Student: The target is an ABM domain-containing protein from Rhodopseudomonas: METDQARAIHLKLRCRGPDGQDLIDYLREAAPFYQELPGVTIRLLRNVERPGEFVEIVEYATREAFDADQIRIAEDQQMLKLLGRWRALLTDPPVVEHYEDISTSIG

The starting binder is a nanobody: QVQLVESGGGLVQAGDSLRLSCAASGRTSSIALMGWFRQAPGKERERVASITSSGGRTDYADSVKGRFTISRDNAKRTLYLQMNTLKPEDTAVYYCAAFEYYEWTYWGQGTQVTVSS

Predicted starting complex, target first:
């Protein structure tokens, strides 16, 4: 049961440049690679009042998918290169929040 | 949120063995990966070994493969590094670390290992 719990990471991002186009271009390239890991889905939300600010949402279908992605983020050479480029697009470290998906509790 | 405390360092001779321990406390439920790092004087900190929370996957730096073994005891919330056939080049401060989200967020204070020839 615990190993099947869906998870989400919310990354609140503040981008360099006036409109965050570099982040959008980056994710167009990188998101297909991210999603090759089974159970990982990426969503990107832009703040309508502050267009250089975004929430990147990484959804994990299970705890196992979350754990596998943590290993990839820590150790995979291609992921490390991509994350270096991603960090360079930001003015600040992202604000990271970790959520358990409890949508089944509300029907 | 997570505290890590290393122990087991010391002065040994080349060829000796040493076992390091790392006691973990706090909220560890989001930690998928733990590891040992080391830093010799004047050098950058380097990863020595890592292990998943399940214990099913381990990885090692090339310089220690075949000599060092990482393991964990989940009941004791303790991470271990068994270091065999120690060389003077292994002299360093050894750190326990835990990976959370996008970086190695939690670090112990370190334990000194000195290997004399």
């Amino acid at each position: 049961m615990e190993t099947d719990q869906a998870r989400a990471i919310h990354l609140k991002l503040r981008c360099r440049g006036p409109d965050g186009q570099d982040l959008i271009d980056y994710l167009r390239e990188a998101a297909p690679f991210y999603q090759e890991l089974p159970g990982v889905t990426i969503r990107l939300l832009r703040n309508v009042e502050r267009p250089g600010e975004f929430v990147e949402i990484v959804e994990y279908a299970t705890r196992e998918a979350f754990d596998a992605d943590q290993i990839r983020i820590a150790e995979d050479q291609q992921m490390l290169k991509l994350l270096g480029r991603w960090r360079a697009l930001l003015t600040d470290p992202p604000v990271v929040e970790h959520y358990e998906d409890i949508s089944t509790s509300i029907g | 949120q997570v505290q890590l405390v290393e122990s087991g360092g010391g002065l040994v001779q080349a060829g000796d063995s040493l076992r390091l321990s790392c006691a973990a406390s706090g909220r560890t439920s989001s930690i998928a990966l733990m590891g040992w790092f080391r830093q010799a004087p004047g050098k950058e900190r380097e990863r020595v070994a890592s292990i998943t929370s399940s214990g099913g996957r381990t990885d090692y730096a090339d310089s220690v493969k075949g000599r060092f073994t990482i393991s964990r005891d989940n009941a004791k919330r303790t991470l271990y590094l068994q270091m065999n056939t120690l060389k003077p080049e292994d002299t360093a401060v050894y750190y326990c670390a835990a990976f959370e989200y996008y970086e190695w967020t939690y670090w112990g204070q370190g334990t000194q290992v000195t290997v004399s020839s």

Where do they meet?

Tutor: On target helices bearing R63, F66, Q70, I71, I73, E75 and R87, and strands bearing I9, L11, V96 and H98. Numbering is sequential along each chain, without an antibody scheme. All structures and binding effects here are computed estimates, untested by experiment. Each design is compared with the best so far, the template. Mutations are always in the binder, and the residues they contact belong to the target.

Student: What does A32→G + Y102→F do? A32 in CDR1 rests against Q70. Y102 in CDR3 contacts L11 and I73, with a backbone hydrogen bond to R87.

Tutor: It scores about level, so the template stays. G32 only grazes the target. F102 adds L83 and W86 but loses the R87 bond, and binder Y101 leaves F66. Gains and losses may cancel.

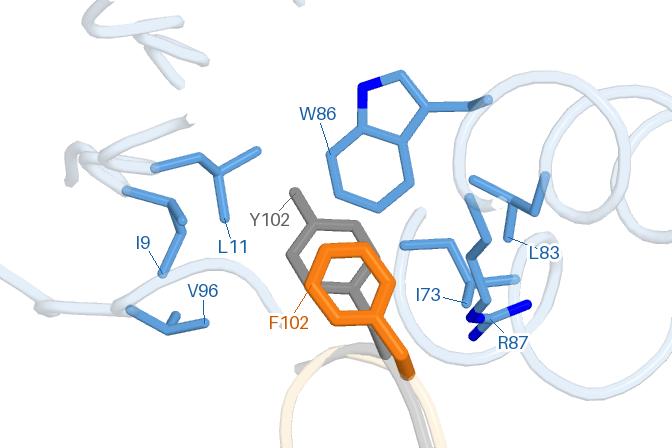
Y102→F near target L11, I73, L83 and W86, with the old side chain gray, the new orange and target residues blue. These views use one predicted model apiece and draw its polar contacts as dashes; the text counts only contacts that most of the models share.

Student: And I31→K, where the isoleucine just brushes R63?

Tutor: Predicted binding is weaker. K31 merely skims Q70. Binder T52 and S54 gain D67 and binder L33 gains Q70, but binder A32 loses Q70 and Y102 loses L11 and I73. The lost hydrophobic packing probably outweighs the additions.

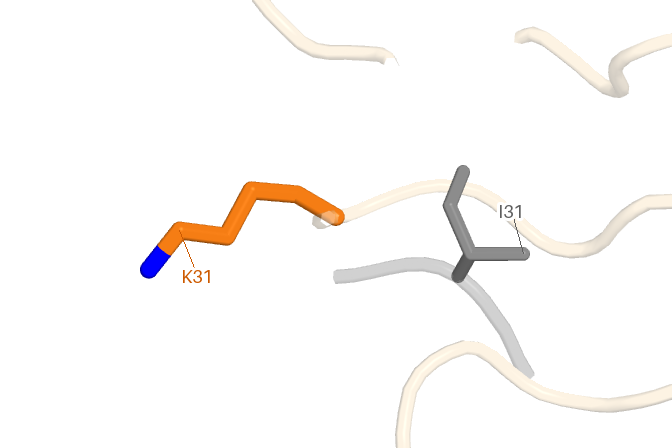
I31→K, with no target residue close enough to draw.

Student: What about S30→D? The serine lies at the fringe of R63, F66 and H98.

Tutor: The score is essentially unchanged, and the template stays. D30 forms a salt bridge with R7 and leans on H98. An exposed ion pair may barely repay the cost of shedding water.

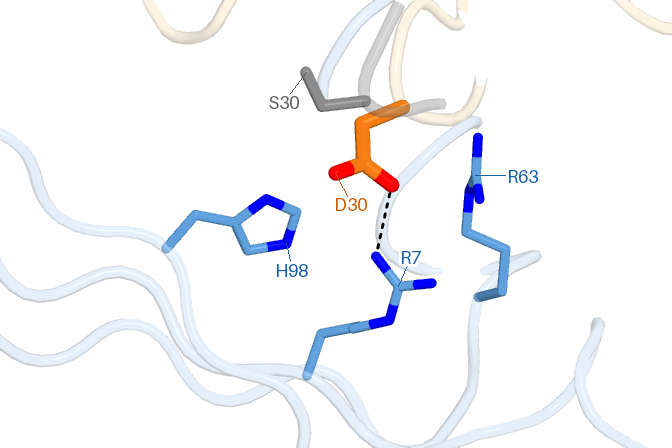
S30→D with target R7, R63 and H98.

Student: How does S30→Y + F99→K fare? Besides that serine, it replaces a CDR3 ring lying against Q70, I73 and A74.

Tutor: It scores far below the template, with no reliable binding pose. Either mutation could be responsible, so this design cannot separate them.

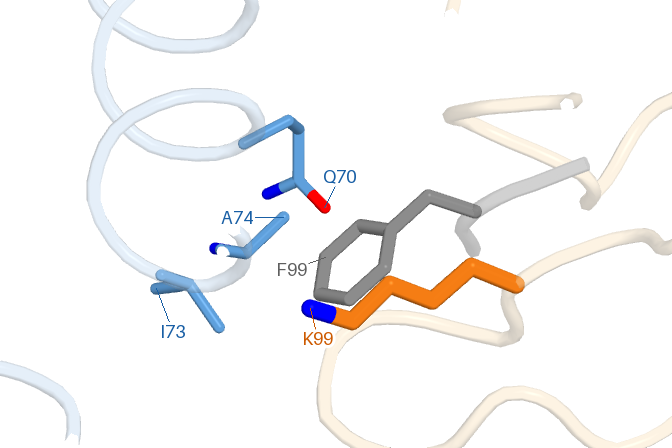
F99→K with target Q70, I73 and A74.

Student: Take Y101→K. The tyrosine contacts I9, F66, V96 and H98, and its backbone bonds to Q70.

Tutor: Predicted binding is about the same, so the template stays. K101 keeps only V96, binder Y102 picks up I9, and binder F99 loses Q70. Despite its many neighbors, this ring seems dispensable.

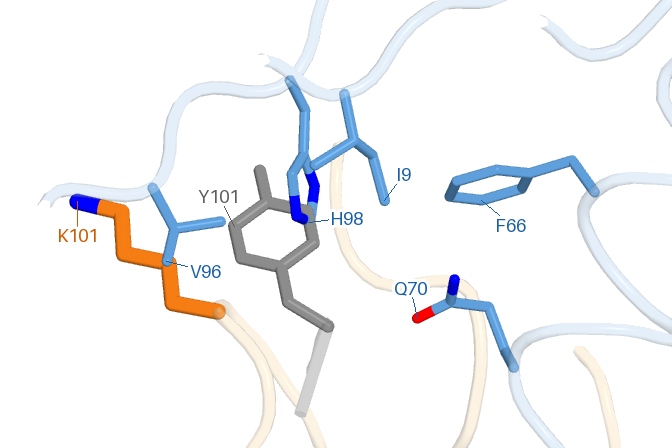
Y101→K with target I9, F66, Q70, V96 and H98.

Student: What about F99→K alone, replacing the ring on Q70, I73 and A74?

Tutor: It is far inferior by the score and has no dependable pose, so this mutation suffices for such a loss. Target I73 and A74 are nonpolar, and likely suit a ring much better than a charge that needs water or a partner.

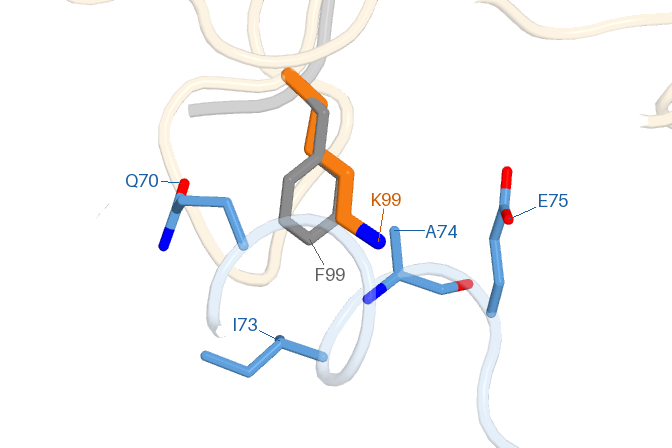
F99→K laid onto the template's pose, with target Q70, I73, A74 and E75.

Student: And S30→K + S50→D? S30 is near R63, while S50 in CDR2 hydrogen-bonds to E75.

Tutor: Predicted binding is much weaker, and the binder's placement is uncertain. D50 would face another acid and K30 would approach an arginine. Repulsion is plausible at either spot, but neither mutation is isolated.

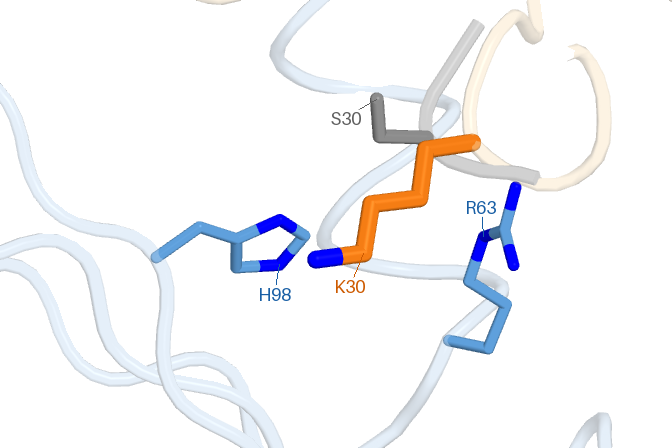
S30→K laid onto the template's pose, with target R63 and H98.

Student: What comes of D59→Y + F99→T + W104→L? D59 sits near the like-charged E75, F99 covers I73 and A74, and W104 hardly reaches A74.

Tutor: The design scores far below the template, without a trustworthy pose. Removing two CDR3 aromatics may be costly, though any of the three mutations could contribute.

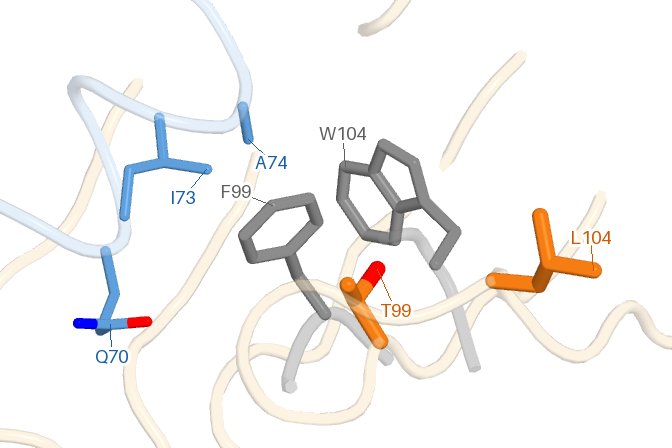
F99→T + W104→L with target Q70, I73 and A74.

Student: How about W104→F, given that light touch on A74?

Tutor: It is far inferior by the score, and no convincing pose emerges. The small contact does not explain this. Tryptophan may support the shape of CDR3 in a way that a smaller ring cannot.

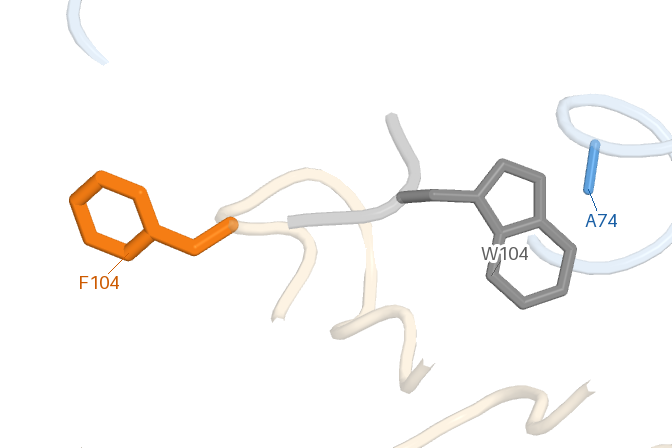
W104→F laid onto the template's pose, with target A74.

Student: What of S29→D + I31→Q + F99→I? The backbone of S29 bonds to R63, I31 brushes R63, and F99 lies on Q70, I73 and A74.

Tutor: Predicted binding is far weaker, again with an unresolved pose. Isoleucine is nonpolar but may not replace a flat ring. The two CDR1 mutations prevent a firm attribution.

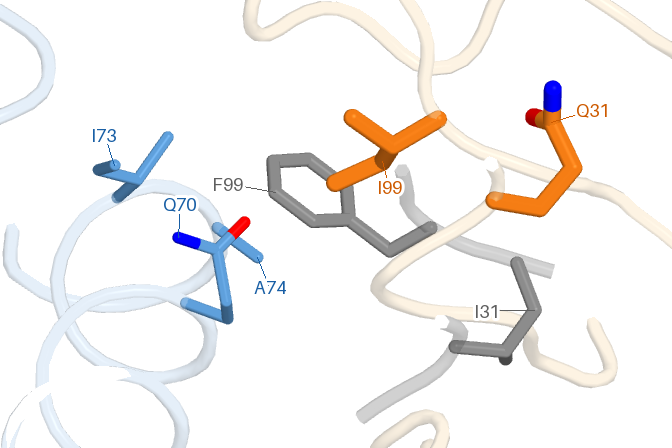
F99→I + I31→Q with target Q70, I73 and A74.

Student: And S30→Q, at the serine bordering R63, F66 and H98?

Tutor: This scores above the template and replaces it. Q30 only grazes H98, so the contacts leave the gain unexplained.

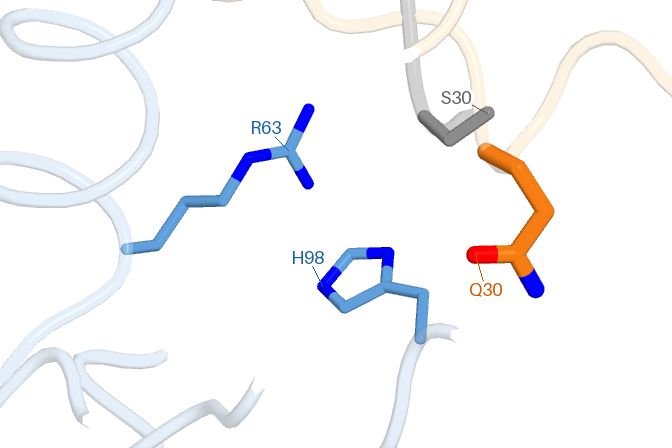
S30→Q with target R63 and H98.

Student: What does A32→S + D59→S + E100→D do? A32 now rests on F66 and Q70, D59 presses against E75, and E100 skims Q70.

Tutor: It is superior by the score, and all three mutations enter the template. S32 keeps the packing and adds a hydrogen bond to Q70. S59 hydrogen-bonds to E75, while D100 lightly touches H98. Replacing an acid beside an acid with a hydroxyl donor makes chemical sense, but the credit belongs to the set.

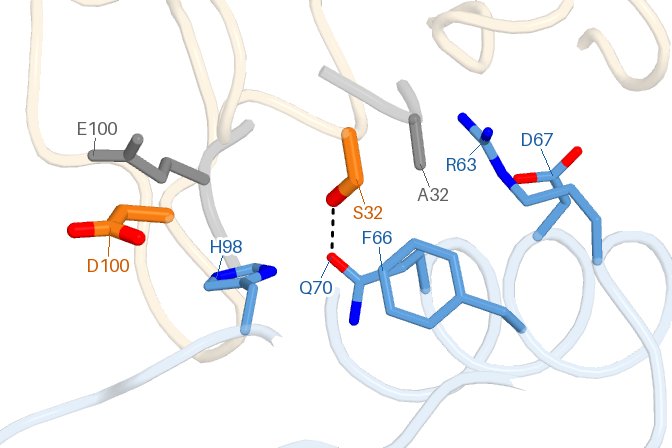
A32→S + E100→D with target R63, F66, D67, Q70 and H98.

Student: How does Y102→R fare? Here the tyrosine contacts W86, P94 and V96, and its backbone bonds to R87.

Tutor: Predicted binding is weaker. R102 keeps the R87 bond, lies along I73, L83 and W86, and forms a salt bridge with E56. Binder S59 gains I71, but binder Y101 loses F66 and its backbone bond to Q70. The arginine may fit at its neighbor's expense.

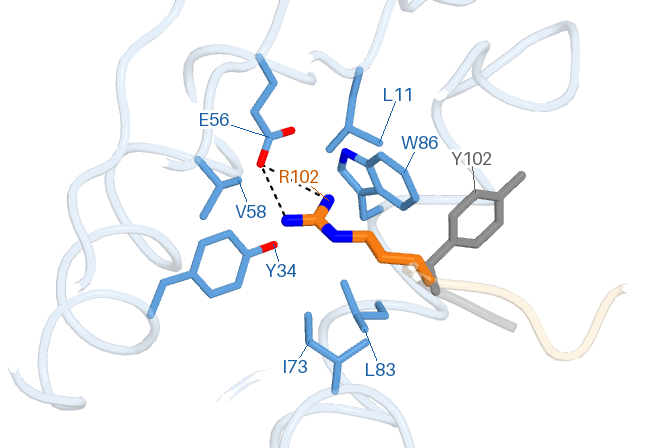
Y102→R with target L11, Y34, E56, V58, I73, L83 and W86.

Student: And S32→A + R57→I + S59→D? S32 bonds to Q70 and S59 to E75. R57 forms a salt bridge with E64 and lies over A68 and I71.

Tutor: That scores far below the template. A32 and I57 keep the packing, but those polar bonds disappear, D59 puts negative charge beside E75, and binder W104 leaves A74. Packing alone apparently cannot compensate, though each mutation's share is unknown.

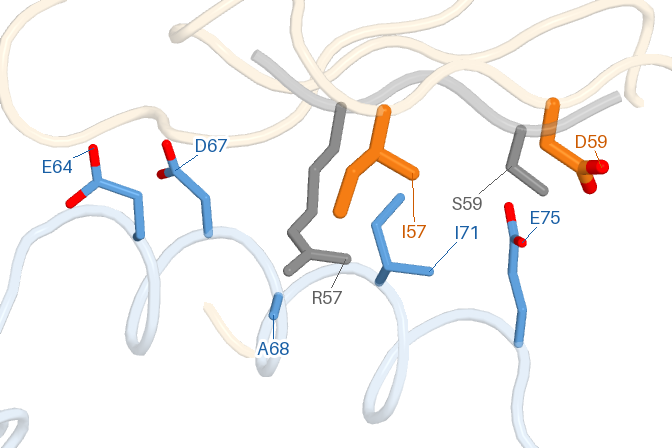
R57→I + S59→D with target E64, D67, A68, I71 and E75.

Student: What about S59→D + Y101→G? S59 bonds to E75. Y101 now contacts I9, L11, Y60, F66, Q70, I73 and V96, with hydrogen bonds to Y60 and, through its backbone, Q70.

Tutor: The design is far inferior by the score. G101 retains only the backbone bond, and binder Y102 loses V96, although binder Q30 and D100 gain hydrogen bonds to H98. D59 again faces E75. Repulsion there is a suspect, but the missing ring could also matter.

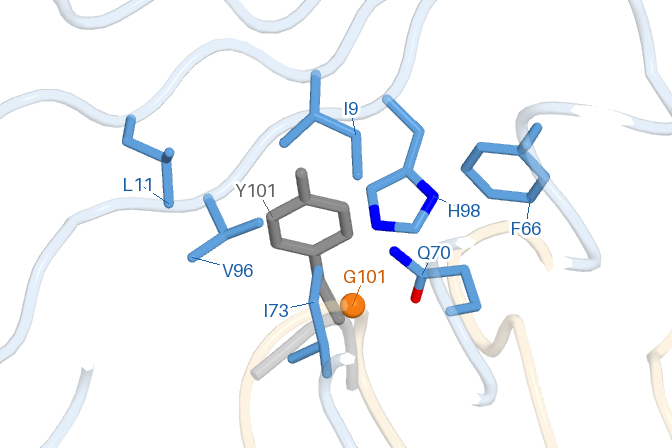
Y101→G with target I9, L11, F66, Q70, I73, V96 and H98.

Student: And Y101→G + Y102→R? Y101 spans the patch from I9 to V96, and Y102 contacts W86, P94, V96 and R87.

Tutor: Predicted binding is stronger, making this the template. G101 scarcely meets the target, while R102 packs against L11, I73, W86 and V96 and keeps the backbone bond to R87. Binder Q30 and D100 hydrogen-bond to H98. Since Y102→R alone is inferior, its effect depends on its neighbor. Glycine probably gives the loop room to lay arginine's long chain on nonpolar surface.

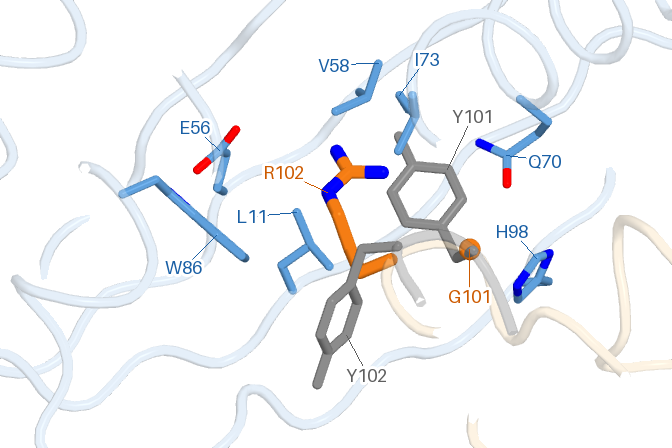
Y101→G + Y102→R with target L11, E56, V58, Q70, I73, W86 and H98.

Student: What does L33→F do? The leucine sits against Q70 and I71.

Tutor: It scores far below the template. F33 keeps I71 and trades Q70 for A74. Binder R102 gains a salt bridge with E56 but loses I73 and V96. The bulkier ring may shift the binder enough to spoil CDR3 packing.

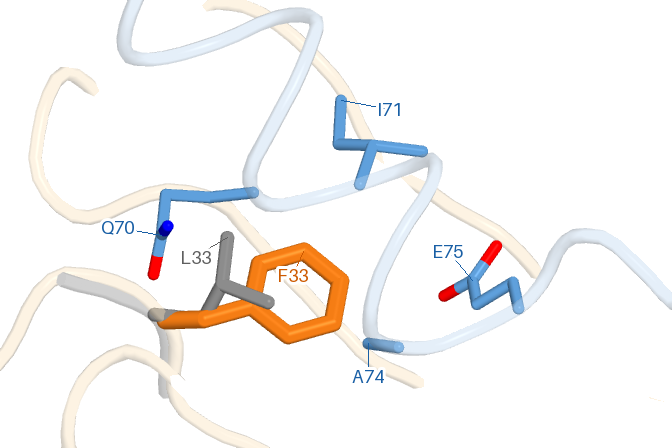
L33→F with target Q70, I71, A74 and E75.

Student: Which design is best overall?

Tutor: The one carrying S30→Q + A32→S + D59→S + E100→D + Y101→G + Y102→R. It scores far above the start, with a confidently modeled interface: QVQLVESGGGLVQAGDSLRLSCAASGRTSQISLMGWFRQAPGKERERVASITSSGGRTSYADSVKGRFTISRDNAKRTLYLQMNTLKPEDTAVYYCAAFDGREWTYWGQGTQVTVSS

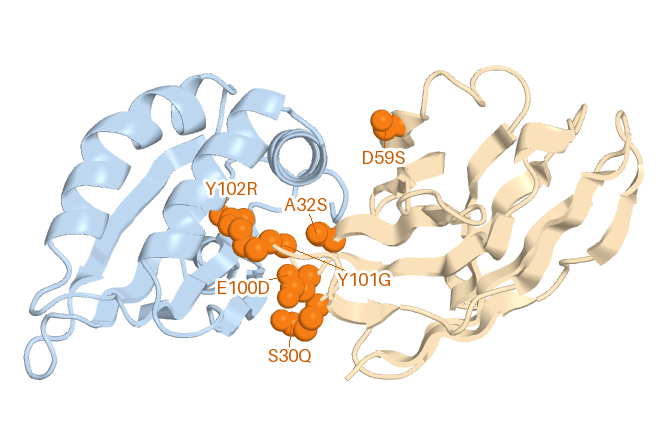
The final complex, with the target pale blue, the binder pale orange and side chains that differ from the start as orange spheres.

Student: So what does this target want from a binder?

Tutor: The predictions favor nonpolar packing along its helix: binder L33 on target I71, and binder F99 and W104 around target I73 and A74. They also favor binder R102 across target L11, I73, W86 and V96 when paired with G101.

Around that core, the best model uses polar partners. Binder S32 bonds to target Q70, binder S54 to target D67, and binder Q30 and D100 to target H98. Target E75 meets binder S50, S59 and R47, and target R87 pairs with binder E103. Not all of these are probed individually.

The predictions disfavor lysine at binder positions 31 and 99, a smaller ring at 104, phenylalanine at 33 and, less certainly, acids facing target E75. An added salt bridge is no guarantee: those to target R7 and E56 come with no predicted gain.